# Design review: a minibinder for an ArsR/SmtB metalloregulator

The target was a bacterial metalloregulator, a transcription factor of the ArsR/SmtB family.

Target sequence: MNKNNNIICEVEFIDQKKVKAVQKKLPDDSLINELSETFKSLSDFTRLKILLSLSEDELCVCDIAALTGVSVSAISHQLRLLKNNRLVSYRKERKMVYYSLDDEHISKIVNEATKHCLE

Starting binder sequence: MSREEKLRKLKEKLKALVELWAALEDPYLVASDIVLELEKEGKEEDKEMIKELKEFMKGAEEAMEKVEKAFEEVQRKIRELKQ

Here is the predicted structure of the unmutated complex.
Amino acid sequence: MNKNNNIICEVEFIDQKKVKAVQKKLPDDSLINELSETFKSLSDFTRLKILLSLSEDELCVCDIAALTGVSVSAISHQLRLLKNNRLVSYRKERKMVYYSLDDEHISKIVNEATKHCLE
Amino acid sequence: MSREEKLRKLKEKLKALVELWAALEDPYLVASDIVLELEKEGKEEDKEMIKELKEFMKGAEEAMEKVEKAFEEVQRKIRELKQ
Repeated sequence: MNKNNNIICEVEFIDQKKVKAVQKKLPDDSLINELSETFKSLSDFTRLKILLSLSEDELCVCDIAALTGVSVSAISHQLRLLKNNRLVSYRKERKMVYYSLDDEHISKIVNEATKHCLE
Repeated sequence: MSREEKLRKLKEKLKALVELWAALEDPYLVASDIVLELEKEGKEEDKEMIKELKEFMKGAEEAMEKVEKAFEEVQRKIRELKQ
């Protein structure tokens, strides 16, 4: 009698067909890590306030600093972090740099989270 | 010089400092985008250019910090004139 077969007793409660089907649909660990880093970036109060401000209009760093009550240097640092994580983008117009949410997906994520909190 | 003239000149300085900040910020962001692309490609031949661009970015950050200090000083003077 082979006792090693008993160490897999949890397999009896597992719907293996369903598990295999779900496994094929899961993103790989690399993408899951990317998603995790994105949500970590969203989980900061100041960064969220920046993203919420940008969901309403594109803004320069001075406008964002005024809206958040945080120094220009600190906002600039946060904007660089958000840009590197592809949550915001920027454009130049004449002598100014304006920031906005990176794409409609980020805007939708922020707006849906807001709706959830409001009911 | 009148209080109103002093305020106008200080506000003109603030405007110039905001434009100076943006003039430093723009090339910083361009360099940052180039570095990000080069690091994704991971070519050994690009390592020295990445290093040089990161040094440029650090210099721009230091310059932007000086501009912010000047901006804060001008704001302080404006607050003092309004008292």

All structures and outcomes here were computed, and none was measured experimentally.

## Round 1: E25V+Y28E

Following E25V+Y28E, predicted affinity decreased relative to the starting design, which remained the incumbent. Binder E25 had rested against target V97 and Y99, hydrogen bonding to the latter, while binder Y28 had lain against target R80 and hydrogen bonded to it. The variant could not be placed reliably. Valine's inability to keep the Y99 bond offered one explanation, though the swaps were not separated.

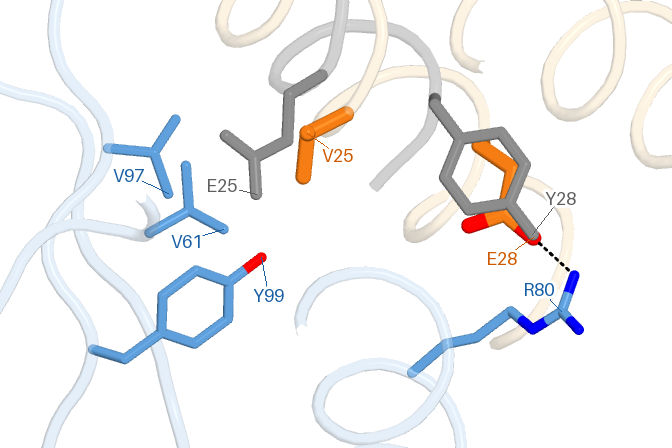
E25V+Y28E, with old side chains in gray, new ones in orange, and target V61, R80, V97 and Y99 in blue. The close-ups each come from a single predicted structure, whose polar contacts are dashed; the description keeps to bonds found in a majority of the models.

## Round 2: D26Y+V30K

D26Y+V30K was worth a look, because it greatly improved predicted binding. Binder D26 had formed a salt bridge with target K92, whereas Y26 spread across Y90, K92 and V97 on the target's strands. Binder K30 leaned on target Y90, which V30 had only grazed, and binder D33 also settled against that ring. Covering more of the strands plausibly outweighed the lost charge pair. Both swaps entered the incumbent.

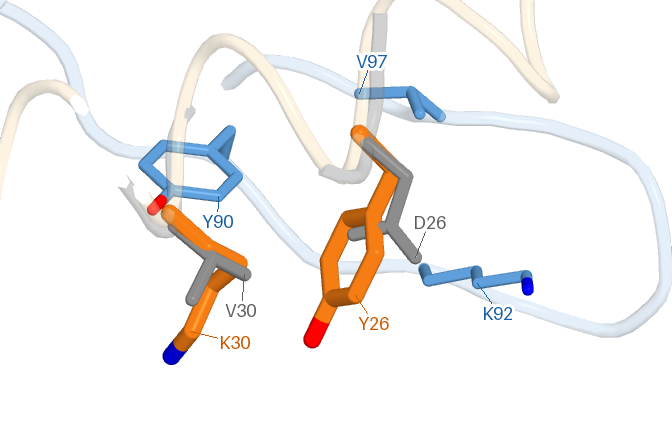
D26Y+V30K beside target Y90, K92 and V97.

## Round 3: Y26S+D33N

Against the incumbent, Y26S+D33N was computed to be far worse. No dependable bound arrangement emerged. Serine removed the binder ring that had covered target Y90, K92 and V97, and asparagine removed the charge that binder D33 had paired with target K83. Either loss could have contributed.

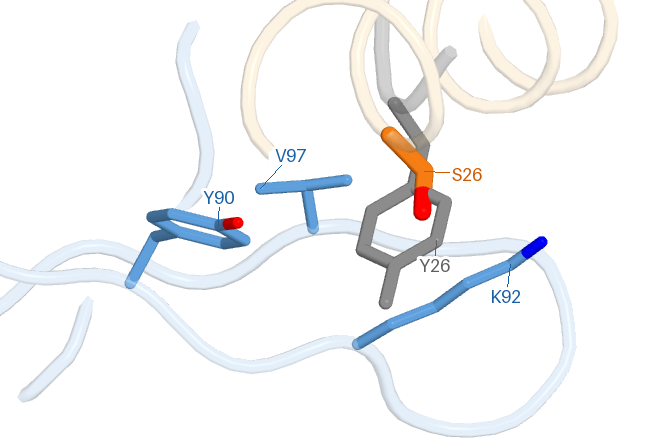
Y26S with target Y90, K92 and V97.

## Round 4: E25L+L29W

Predicted binding by the E25L+L29W variant trailed that of the incumbent by a wide margin. Binder L29 had fitted among target K83, Y90 and Y99, with a backbone hydrogen bond to Y90. Tryptophan may have crowded that space, and leucine could not replace binder E25's bond to target Y99. The variant's placement was too uncertain to confirm either idea.

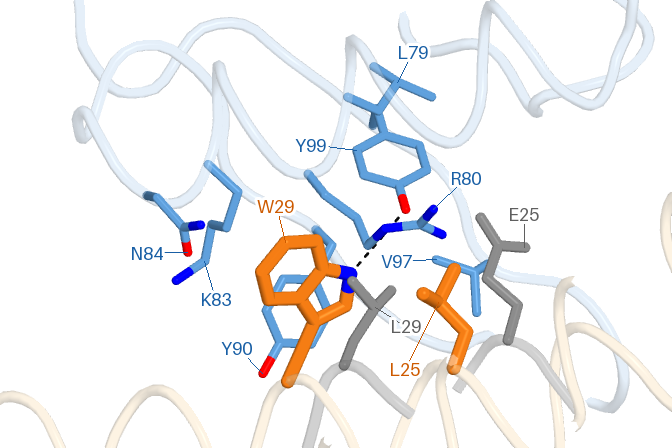
E25L+L29W among target L79, R80, K83, N84, Y90, V97 and Y99.

## Round 5: A22V

A22V probably impaired binding, according to the prediction. Binder V22 touched target M96 as alanine had, but binder V18 left target C62 and binder E68 lost its bond to the backbone of target S73. New contacts appeared too, including a hydrogen bond from binder S32 to target N84. The branched side chain may have nudged the helix out of its preferred seat.

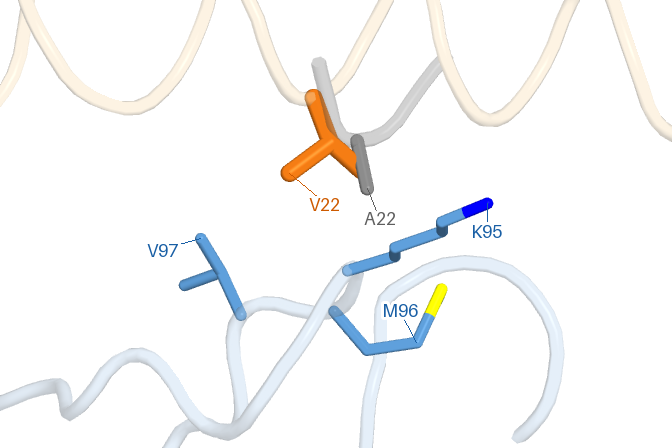
A22V near target K95, M96 and V97.

## Round 6: E19Q+Y28I

After E19Q+Y28I, the binder was expected to bind about as before. Binder Q19 stayed against target K95 without the salt bridge, and binder I28 stayed against target R80 without the hydrogen bond. Elsewhere, binder S32 bonded to target N84, and binder K40 approached the similarly charged target R86. The lost polar interactions appeared dispensable or compensated. Neither swap was kept.

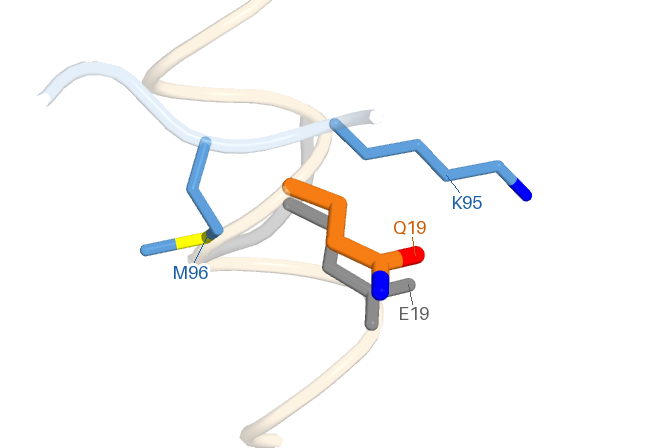
E19Q beside target K95 and M96.

## Round 7: W21Y+D33I

Following W21Y+D33I, predicted affinity fell sharply from the incumbent's, and the binder's position became uncertain. Binder W21 had covered target V61, V72 and S76, a largely nonpolar patch that might accommodate a tyrosine hydroxyl poorly. Isoleucine could reproduce neither binder D33's salt bridge with target K83 nor its hydrogen bond to target Y90. Each swap's share remained unknown.

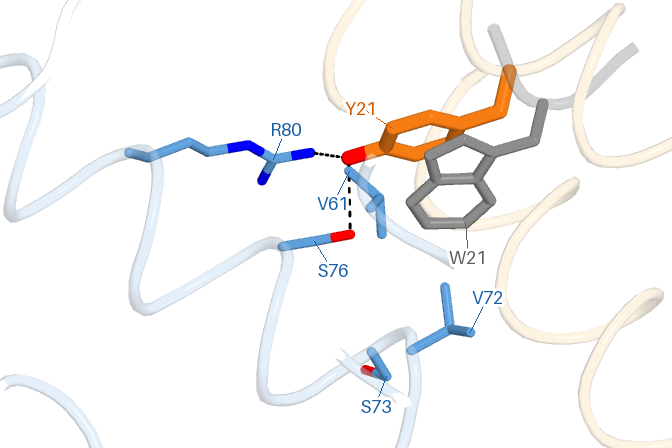
W21Y with target V61, V72, S73, S76 and R80.

## Round 8: V18K+E25Y

V18K+E25Y merited attention because it severely impaired predicted binding. The variant yielded no trustworthy complex. Lysine introduced a charge where binder V18 had met the nonpolar target residues C62 and M96, while tyrosine put a bulky ring where binder E25 had fitted against target V97 and Y99. Both were plausible mismatches.

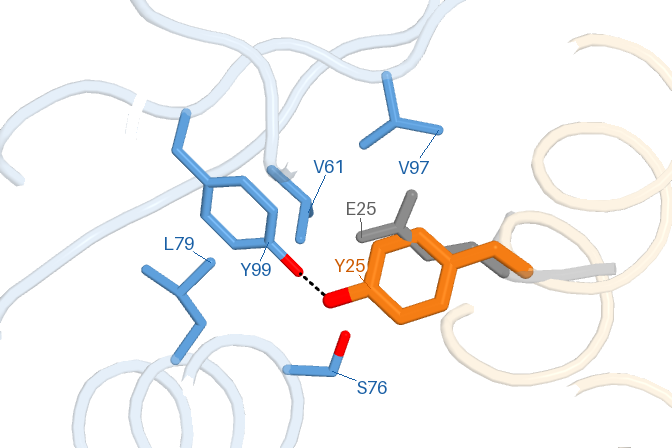
E25Y near target V61, S76, L79, V97 and Y99.

## Round 9: L29W+E68H

Compared with the incumbent, L29W+E68H came out far worse in the prediction. Binder W29 reached target R80 and hydrogen bonded to target Y99, but binder W21, Y26 and K30 lost their respective contacts with target V61, V97 and Y90. Binder H68 stayed beside target V72 and S73 without glutamate's hydrogen bonds. Both variants carrying W29 fared badly, suggesting excess bulk, although that swap was never tested alone.

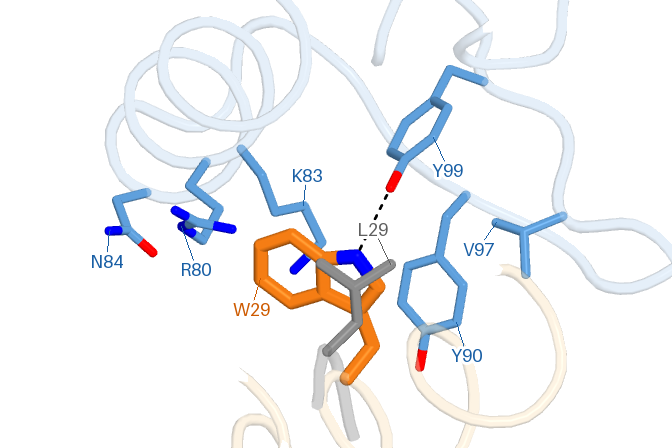
L29W among target R80, K83, N84, Y90, V97 and Y99.

## Round 10: E25Q

Modelled binding by the E25Q variant fell short of the incumbent's. Binder Q25 kept the hydrogen bond to target Y99 but no longer nestled against target V97 and Y99. The binder's second helix also rearranged its contacts, with F71 meeting target C62 and V72. Because glutamine is close to glutamate in size, this isolated swap suggested that the carboxylate itself mattered.

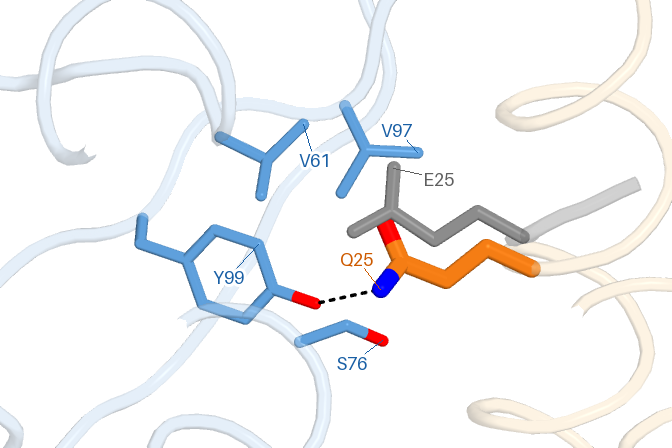
E25Q with target V61, S76, V97 and Y99.

## Round 11: W21F

W21F probably improved binding, as modelled. Binder F21 retained target V61 but gave up tryptophan's contacts with target V72 and S76, while binder F71 gained target C62. A smaller, wholly nonpolar ring may have let the helices seat better, though the contacts alone did not explain the gain. F21 joined the incumbent.

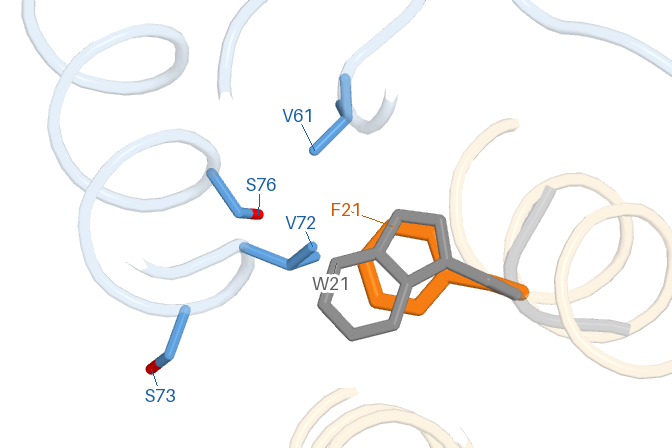
W21F beside target V61, V72, S73 and S76.

## Round 12: E68D

After E68D, the binder was predicted to bind much as the incumbent did. Binder D68 preserved the contacts with target V72 and S73, including the S73 hydrogen bond, and added a bond to that residue's backbone. Binder F21 also reached target S76. The shorter acid seemed an adequate substitute, but the added contacts brought no clear advantage and the incumbent stood.

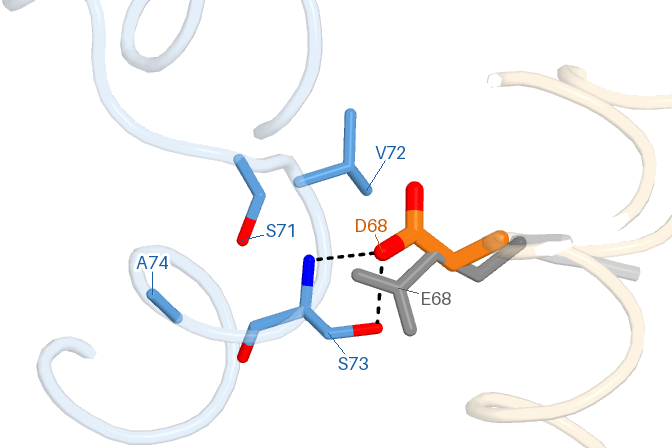
E68D near target S71, V72, S73 and A74.

## Round 13: Y26F+K30R

Following Y26F+K30R, computed affinity dropped below the incumbent's. Binder F26 still covered target Y90, K92 and V97, while binder R30 made a backbone hydrogen bond with target Y90 in place of lysine's close packing. Either that exchange or the missing tyrosine hydroxyl could have been responsible.

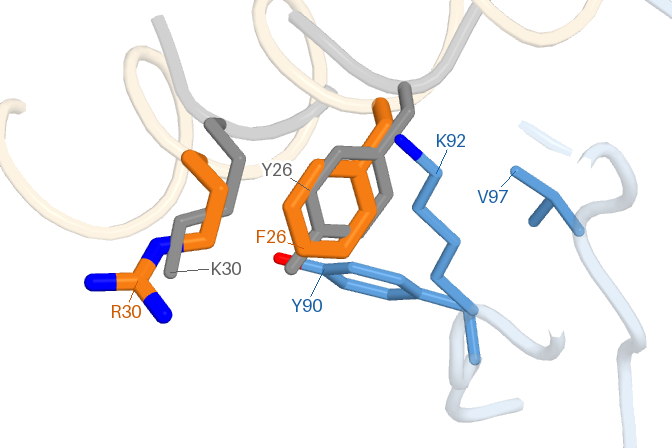
Y26F+K30R with target Y90, K92 and V97.

## Round 14: F21D+F71Y

F21D+F71Y deserved a look, because it weakened predicted binding. Binder D21 made no lasting contact where phenylalanine had met target V61, whereas binder Y71 kept its predecessor's contacts with target C62 and V72. Hydrogen bonds shifted elsewhere, including the loss of binder L29's backbone bond to target Y90. Placing a small acid opposite a nonpolar patch seemed the likelier cause, but Y71 could not be excluded.

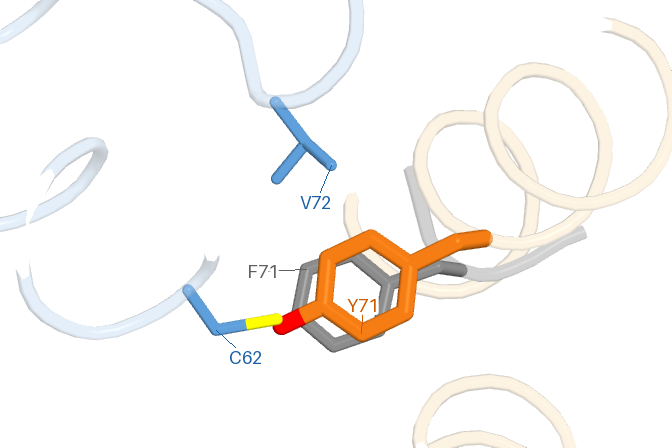
F71Y beside target C62 and V72.

## Round 15: E68D+F71M

Set against the incumbent, E68D+F71M was computed to be better. Binder D68 again added a bond to the backbone of target S73, and binder F21 again reached target S76. Binder M71 kept target V72 but released C62. Since E68D alone had been neutral, the gain pointed to methionine, by itself or together with D68, perhaps because a flexible chain fitted V72 better than a rigid ring. Both swaps were carried forward.

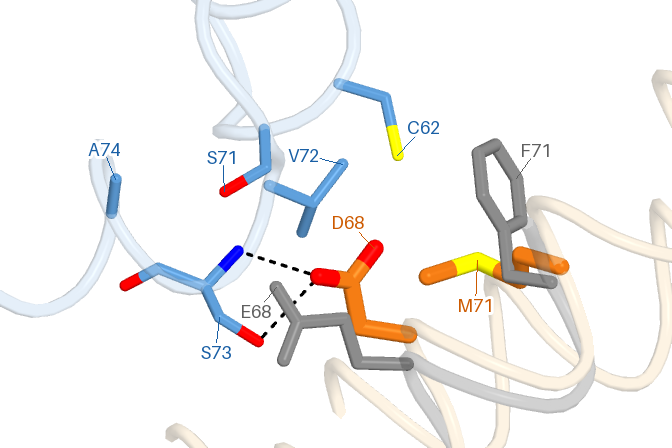
E68D+F71M with target C62, S71, V72, S73 and A74.

## Round 16: L29I+L36F

Predicted binding by the L29I+L36F variant lagged behind the incumbent's. Binder I29 still touched target K83, Y90 and Y99, and binder F36 met target N84 as leucine had. Between them, however, binder S32 lost its hydrogen bond to target K83. Altered branching or added bulk may have disturbed this stretch of helix.

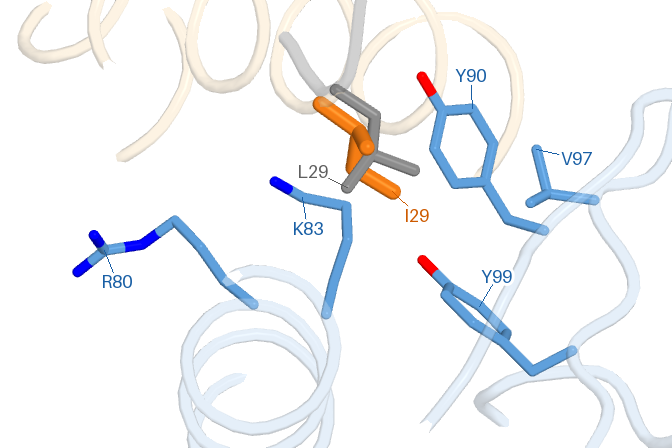
L29I among target R80, K83, Y90, V97 and Y99.

## Round 17: K30L+S32L

K30L+S32L probably weakened binding, judging by the prediction. Binder L30 only brushed target Y90, where lysine had lain closely. Binder L32 forfeited serine's hydrogen bonds to target K83 and N84, and binder L29 lost contact with K83 too. Neither leucine appeared to find enough nonpolar surface to repay those losses.

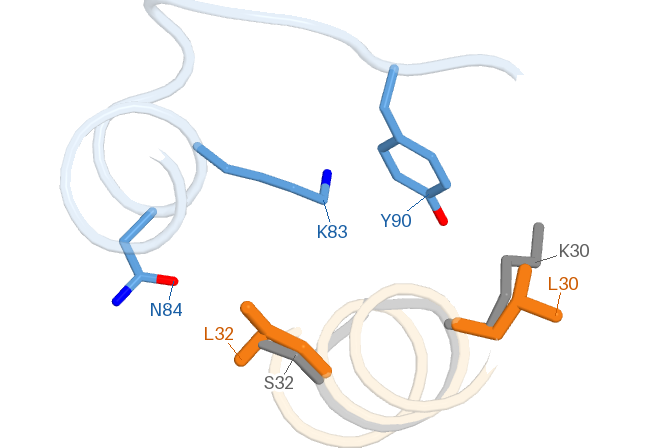
K30L+S32L near target K83, N84 and Y90.

## Round 18: A22I+E65K

After A22I+E65K, the binder was expected to bind far more loosely than the incumbent. Binder I22 reached target V97 as well as M96, but binder V18, E19 and E25 lost their respective packing against target M96, K95 and V97. Binder E65 had scarcely reached target S73, and K65 found no stable partner. As with A22V, bulk at position 22 may have propped the helix away, though the charge reversal could also have mattered.

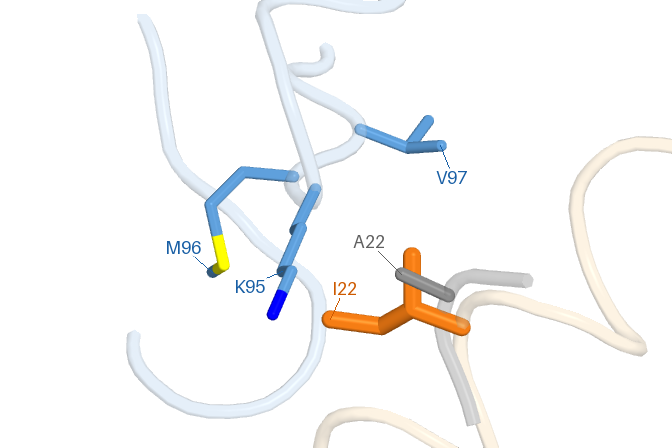
A22I beside target K95, M96 and V97.

## The resulting design: W21F+D26Y+V30K+E68D+F71M

The best design was the incumbent from round 15. It was predicted to bind far better than the start, and its interface was modelled with confidence.

Final binder sequence: MSREEKLRKLKEKLKALVELFAALEYPYLKASDIVLELEKEGKEEDKEMIKELKEFMKGAEEAMEKVDKAMEEVQRKIRELKQ

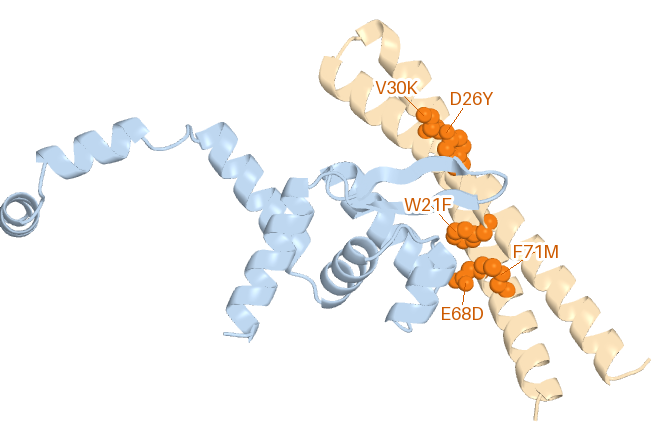
The whole final complex, with the target in pale blue, the binder in pale orange, and side chains differing from the start as orange spheres.

## What the predictions favored

Along the target's strands, the predictions favored broad coverage by the binder's first helix. Binder Y26 and K30, which together brought the largest gain, laid an aromatic ring across target Y90, K92 and V97 and a long side chain against Y90. Binder position 25 preferred glutamate against target V97 and Y99, even over glutamine. Leucine at binder position 29 and a small alanine at 22 were never bettered.

Against the target's helices, the favored binder residues were nonpolar V18 by target C62 and the adjoining strand's M96, F21 by target V61, and flexible M71 by target V72. Polar partners completed the interface: binder S32 bonded to target K83 and N84, and binder D33 to target K83 and Y90. Either acid served at binder position 68 beside target S73. Binder E61 paired with target R80 but was never varied, while binder positions 19 and 28 tolerated a joint change.

The predictions argued most directly against enlarging binder A22 or replacing E25. Evidence from paired swaps also discouraged tryptophan or isoleucine at binder position 29, charge at 18 or 21, and removal of the polar groups at 32 and 33.